Antibody Fv substitutions at a surface of ornithine aminotransferase

The binder covers a largely helical surface of ornithine aminotransferase from Pentapetalae, where charged side chains lie beside a loop bearing tyrosine, proline and asparagine. The binder is an antibody Fv with a heavy chain (HC) and a light chain (LC), each numbered sequentially. All structures and binding effects reported here are computed, and none is measured.

Target sequence: MHKLSLDISQFYRSAQLGQELRHHLLKIQQQYPNYIREVQGRGLFNAVELNSKNLCPISAYDICLQLKERVLAKPTHDTIIRLTPPLSISLDELQEASKALSDVLEHDLPKMQKAKPEHVSPTSSNICDRCIE

Starting design: VH: EVQLQESGPSLVKPSQTLSLTCSVTGDSVTFNSWSWIRKFPGNKLEYMGYISYEGKTDYHPSLKSRISITRDTSKNQYYLQLNSVTTEDTATYYCARRPLDYWGQGTSVTVSS VL: DIVLTQSPATLSVTPGDSVSLSCRASQSVLQNLHWYQQKSHESPRLLIKYANYLQSGIPSRFSGSGSGTDFTLSINSVETEDFGMYFCQQSLDDPRTFGGGTKLEIK

Computed backbone of the complex, before any changes:
């Protein structure tokens, strides 16, 4: 009974935290539809699909670096950021993580685009064809 | 439904400090960046500055020596202080959520002796 | 500072006409260019964000195009409620700046 109660509690907490995270990510998408194409996910496994054309030359990897240690985020390809916080994350920490993403899009991304027009890190390998209009 | 409402004096004397309040409902001042914009006679708009969700500020360089933007998270309000005003600060002042998708109604402020 | 130059300063049209308003930046703002409408005695209203993204609740007769330094706001078949001031605003560089505006008025 005790182990079953812990498993149920972890399931409920994962669903609650995931819903809260997704709520924040959708609000950010509404504010920055030019950068965020889609928000996906279930439970604490969420992903943000970026609009690489509008981010060029900045990749998902560059955004993840700018988020630093405030958010556990991993880039998938140049266009997807996965957000997979631990079950132990507090609601306040989860809110701070989503606020950090919003701050990077608002304040840091324009500066990064000005500073890094055509050089990408070796891990982001390719020149972005979508920068050509 | 996000709503912003400016409040404060409509008349301020030269050399005094202009203090305005923006009351926010439908969103939290800790979830977004919040701006002050003013419109001068003659329809010229100026972006005065903002306060970020972390409480950091960024100000127009021409105002940096006399502007302060602060917030009170418990009241869900943010504030503008503009020191040492002159008649050139006469304008309609707006609060707005970044990226400027919701604006207050605006408050007209006249600086005169 | 990035200077935004809007032209024409005044545009006189008859309802039903289609119009284009220009905003030119003194240096590239990429797609960080936004359009606002302000009618008499009202607050500015966001129409278009990031050059071509229509804000929720704005009629589809409004559209935006351009990137870099040259941007256009288009109104297909102007309606009587569309008359007023139009401003562009850039968000790439600090300080953020507005254009001088275009007045859309009835002919």

Initially, the HC lies mainly against target K99 to H107. The LC covers target Q30 to Y35 and, further along the surface, P110 to K114. Each variant is made from the running best and compared with it, beginning with the starting design.

Variant 1. Following HC S52N, predicted affinity decreases. The CDR-H2 serine only grazes target D103 and H107, and the variant yields no reliable pose. The larger amide may not fit there, although such light contacts do not establish a cause.

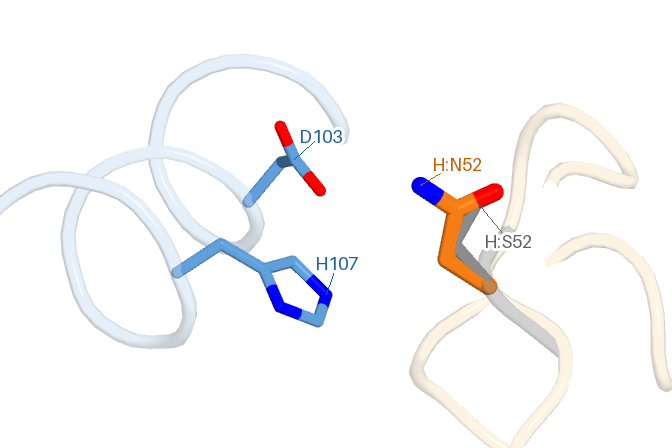
HC S52N, overlaid on the earlier pose near target D103 and H107, with the old side chain gray, the new one orange and target residues blue. Here and below, any dashes link polar atoms that lie close in one sampled model; the discussion ignores those that don't recur across predictions.

Variant 2. Modelled binding after LC Y53K deteriorates. The CDR-L2 tyrosine rests against target loop residues P33 and N34, whereas the lysine variant cannot be placed with confidence. Aromatic rings pack well against proline, and a flexible, charged chain is probably a poor replacement.

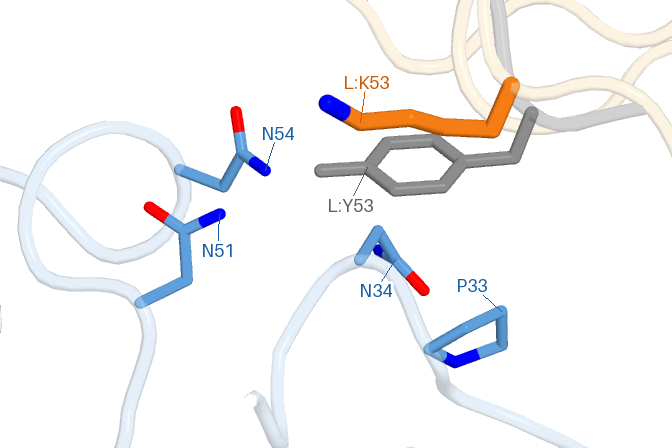
LC Y53K, overlaid on the earlier pose near target P33, N34, N51 and N54.

Variant 3. The predicted effect of LC Q31Y on binding is unfavorable. This CDR-L1 glutamine makes only marginal contact with target N54. With tyrosine the binding geometry is uncertain, and the contacts offer no clear explanation.

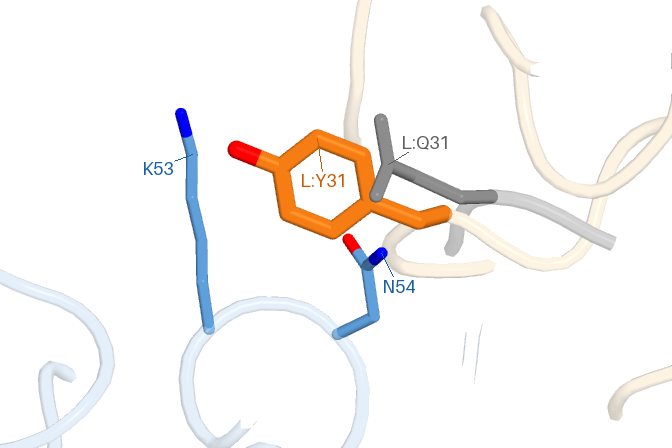
LC Q31Y with target K53 and N54.

Variant 4. For HC Y53N with LC D94G, the prediction is likely worse binding. HC Y53 lies across target K99, A100 and D103, while LC D94 in CDR-L3 brushes target K111. No dependable pose emerges. Losing the ring's packing surface is a plausible cause, but the two substitutions cannot be separated.

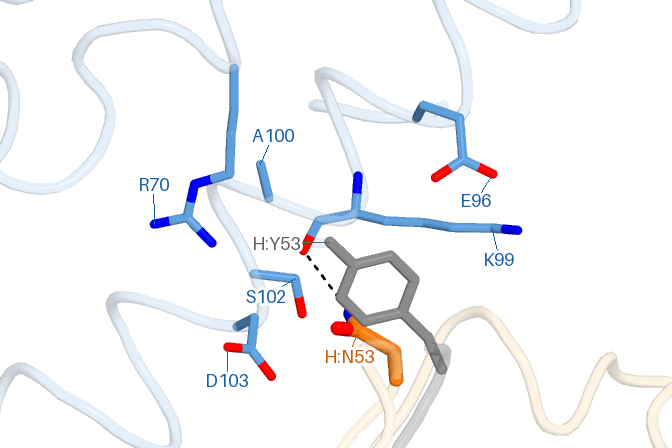
HC Y53N with target R70, E96, K99, A100 and D103.

Variant 5. The LC Q31N variant's computed affinity probably sinks below the running best. Asparagine keeps the amide that lay near target N54 on a shorter chain, yet the pose is unresolved. Excess bulk therefore cannot account for both results at this position.

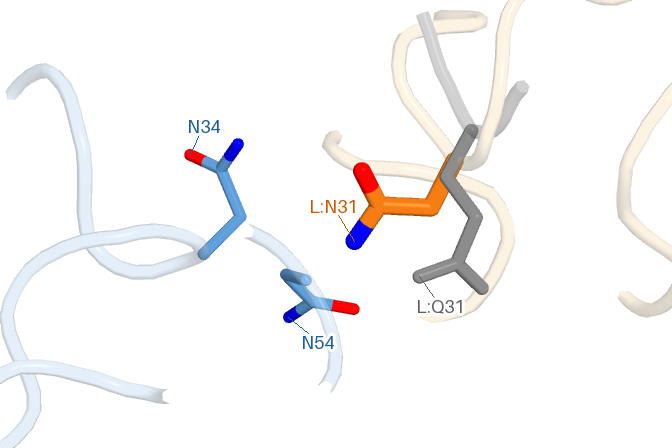
LC Q31N, overlaid on the earlier pose near target N34 and N54.

Variant 6. Computationally, the binder carrying LC L30G and LC Y53W binds less well than the running best. Glycine removes the CDR-L1 side chain that meets target Q113, and tryptophan enlarges the ring facing target P33 and N34. The complex is not confidently modelled, and either change could be responsible.

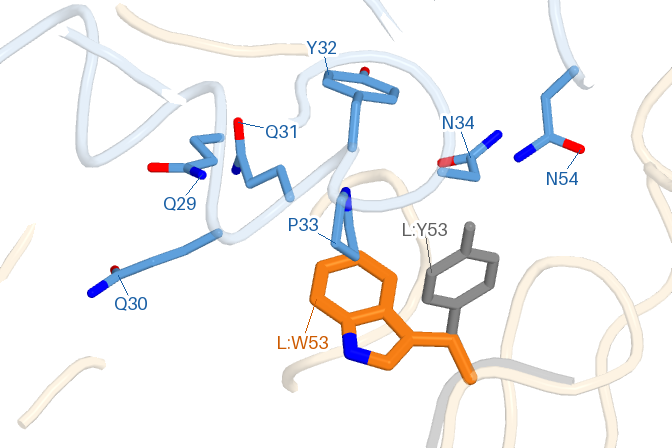
LC Y53W, overlaid on the earlier pose near target Y32, P33, N34 and N54.

Variant 7. Predicted affinity falls following LC N32R. The CDR-L1 asparagine forms a hydrogen bond with target Y35, while the arginine variant has no well-defined placement. A long, charged side chain probably cannot reproduce this short-range polar contact.

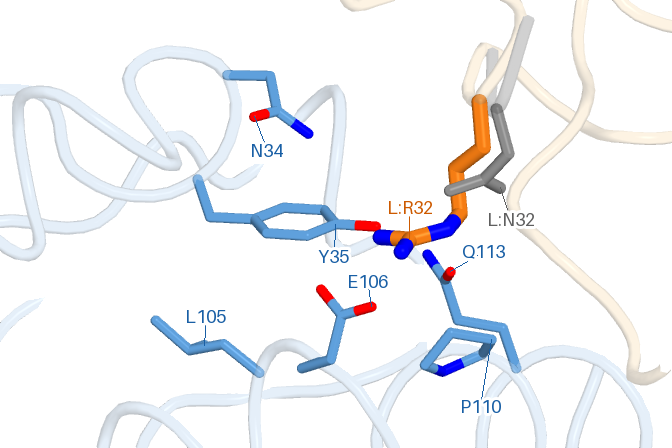
LC N32R, overlaid on the earlier pose near target N34, Y35, E106 and P110.

Variant 8. Modelled binding worsens after LC L30T. Leucine packs against target Q113, and with threonine the pose becomes unreliable. Together with the earlier glycine variant, this suggests that the position needs leucine's reach and nonpolar surface.

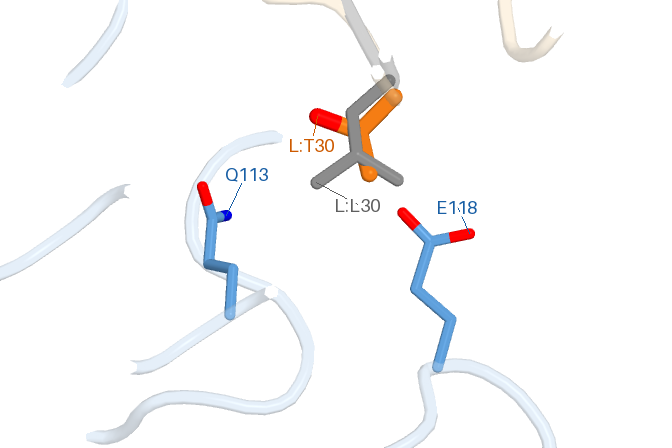
LC L30T with target Q113 and E118.

Variant 9. LC Y50E has an unfavorable predicted effect on binding. This CDR-L2 tyrosine nestles against target Y32, N34 and Y35, and no convincing pose is found without it. Glutamate presumably sacrifices broad ring packing and brings a charge to an uncharged patch.

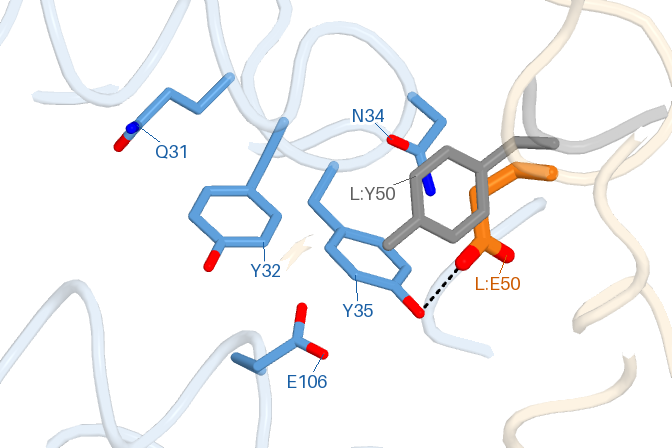
LC Y50E with target Y32, N34 and Y35.

Variant 10. For HC Y53L with HC R97Q, the prediction is likely no change. Leucine retains packing against target K99 and D103 but loses A100. In CDR-H3, the arginine's faint contact with target Q31 disappears. Target Q31 also loses its hydrogen bond to HC N32 and gains one, through its backbone, to LC K49. These shifts may balance, and the starting design remains the running best.

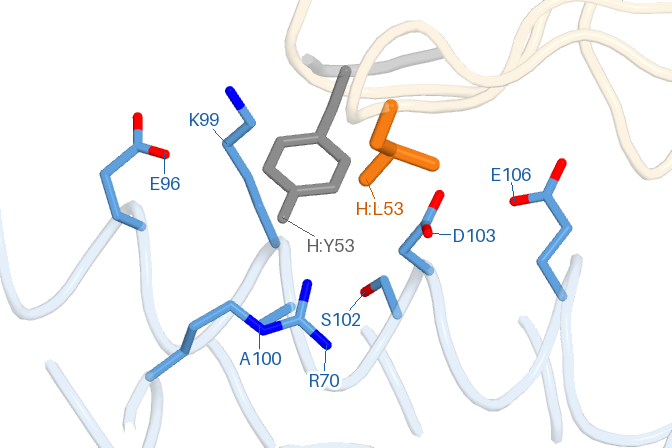
HC Y53L with target K99, A100 and D103.

Variant 11. The LC Y53N variant's modelled affinity probably drops below the running best. The tyrosine's packing against target P33 and N34 gives way to an uncertain pose. Like the lysine result, this points to a need for a flat ring against the loop.

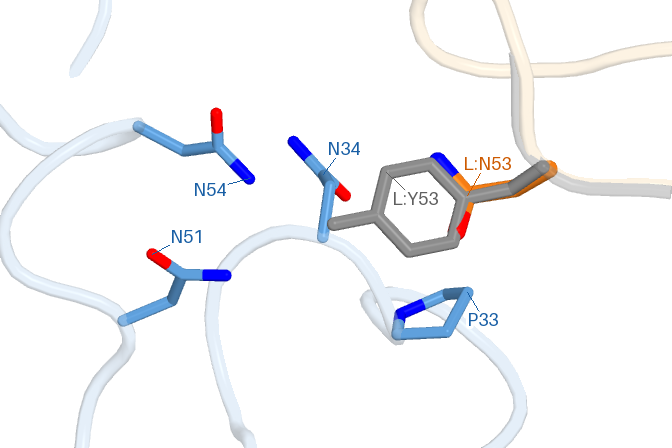
LC Y53N with target P33, N34, N51 and N54.

Variant 12. Computationally, the binder carrying LC L92F binds more favorably than the running best. The CDR-L3 leucine packs against target P110 alone, whereas phenylalanine also reaches Q113 and K114. The broader ring probably covers both the proline and the aliphatic parts of its neighbors. The substitution is carried forward.

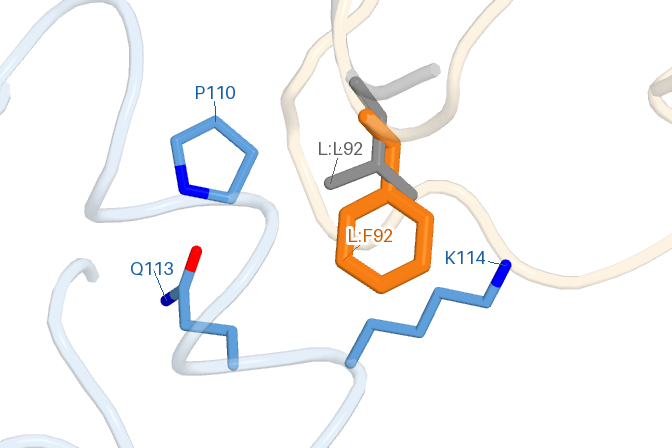
LC L92F with target P110, Q113 and K114.

Variant 13. Following HC F31W with LC R96K, predicted affinity increases. In CDR-H1, tryptophan keeps the phenylalanine's contact with target K99 and extends to Q95. In CDR-L3, the arginine's salt bridge and backbone hydrogen bond to target E106 are lost, and lysine finds no stable partner. A hydrogen bond from LC Y53 to target N54 also disappears. Added packing may outweigh these losses, but neither substitution is isolated. Both are carried forward.

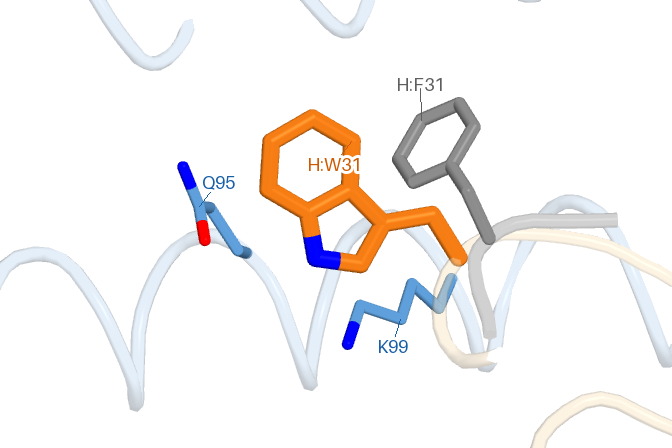
HC F31W with target Q95 and K99.

Variant 14. Modelled binding after HC Y50Q remains comparable. The CDR-H2 tyrosine packs against target H107, which glutamine only skims, and HC P99 loses its packing against target Q31. These contacts appear to contribute little in this setting. The running best keeps tyrosine.

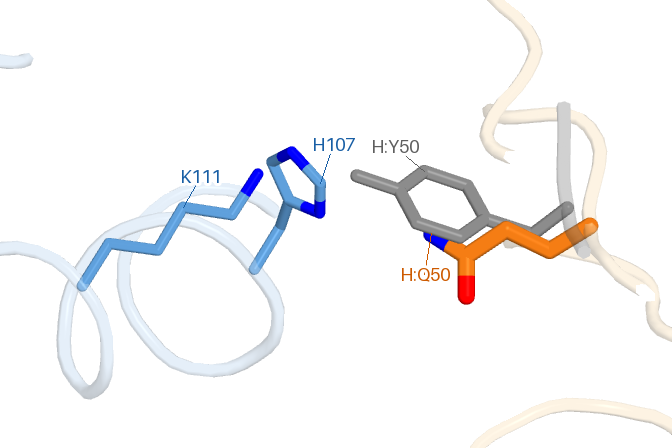
HC Y50Q with target H107 and K111.

Variant 15. The computed effect of LC Q31L on binding is unfavorable. Glutamine lightly touches target N34 and N54, while leucine packs against N54. Closer contact thus brings no predicted benefit, and the preference for glutamine over tyrosine, asparagine and leucine remains unexplained.

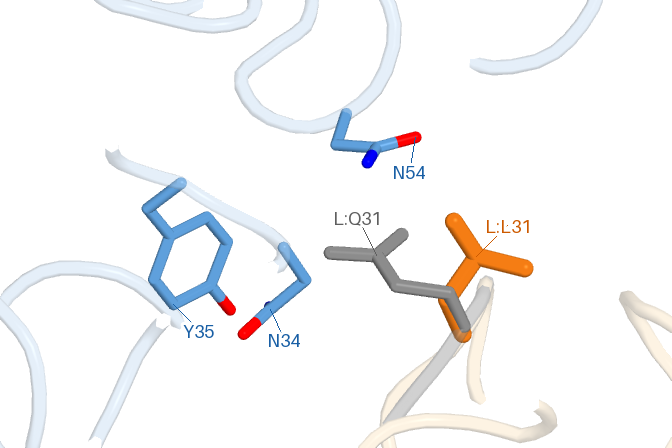
LC Q31L with target N34, Y35 and N54.

Variant 16. For LC K96L, the prediction is likely much better binding. Neither side chain holds a steady target contact, and the gains appear elsewhere: HC W31 packs against target S98, HC N32 hydrogen-bonds to target Q31, and HC Y53 hydrogen-bonds to target E96. Removing a charge that lacks a target partner may let the HC settle more closely, though this is an inference. The substitution is carried forward.

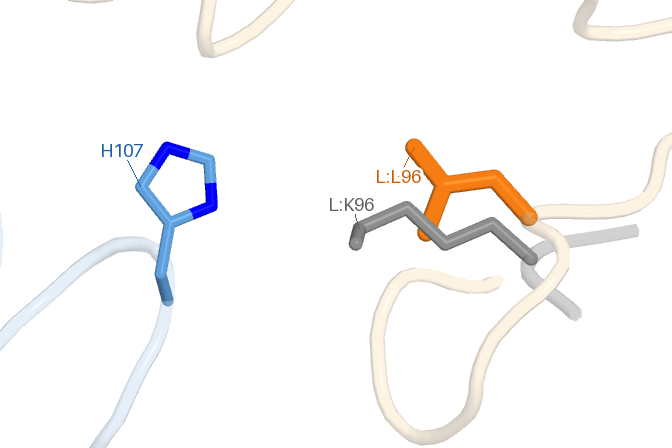
LC K96L with target H107.

The best design overall carries HC F31W, LC L92F and LC R96L, the last reached by way of lysine. It has a confidently modelled interface and is predicted to bind far better than the starting design.

Final design: VH: EVQLQESGPSLVKPSQTLSLTCSVTGDSVTWNSWSWIRKFPGNKLEYMGYISYEGKTDYHPSLKSRISITRDTSKNQYYLQLNSVTTEDTATYYCARRPLDYWGQGTSVTVSS VL: DIVLTQSPATLSVTPGDSVSLSCRASQSVLQNLHWYQQKSHESPRLLIKYANYLQSGIPSRFSGSGSGTDFTLSINSVETEDFGMYFCQQSFDDPLTFGGGTKLEIK

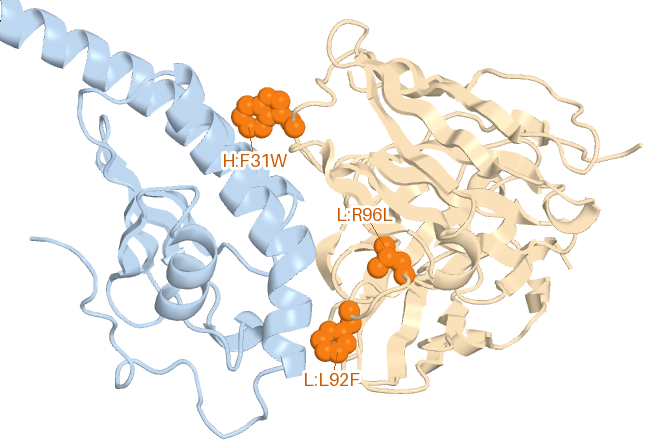
The final complex, with the target pale blue, the binder pale orange and side chains that differ from the start shown as orange spheres.

The predictions favor aromatic packing across this surface. LC Y50 and Y53 cover the target loop from Y32 to Y35, and LC F92 covers target P110 and K114. HC W31, introduced only as part of a pair, lies against target H24, Q95, S98 and K99. HC 53 appears to need a sizeable packing side chain against target K99 and D103, either tyrosine or, in one paired variant, leucine. HC 50 tolerates glutamine.

The models also favor keeping HC S52, LC L30, LC Q31 and the hydrogen bond from LC N32 to target Y35. Salt bridges join HC E54 to target R70, HC R98 to target E106, LC D93 to target K114 and LC D94 to target K111, although none is tested alone. At LC 96, nonpolar leucine is strongly preferred to lysine. The predictions argue against an unpaired charge there, against charged or small polar replacements for the CDR-L2 tyrosines, and against shortening LC L30.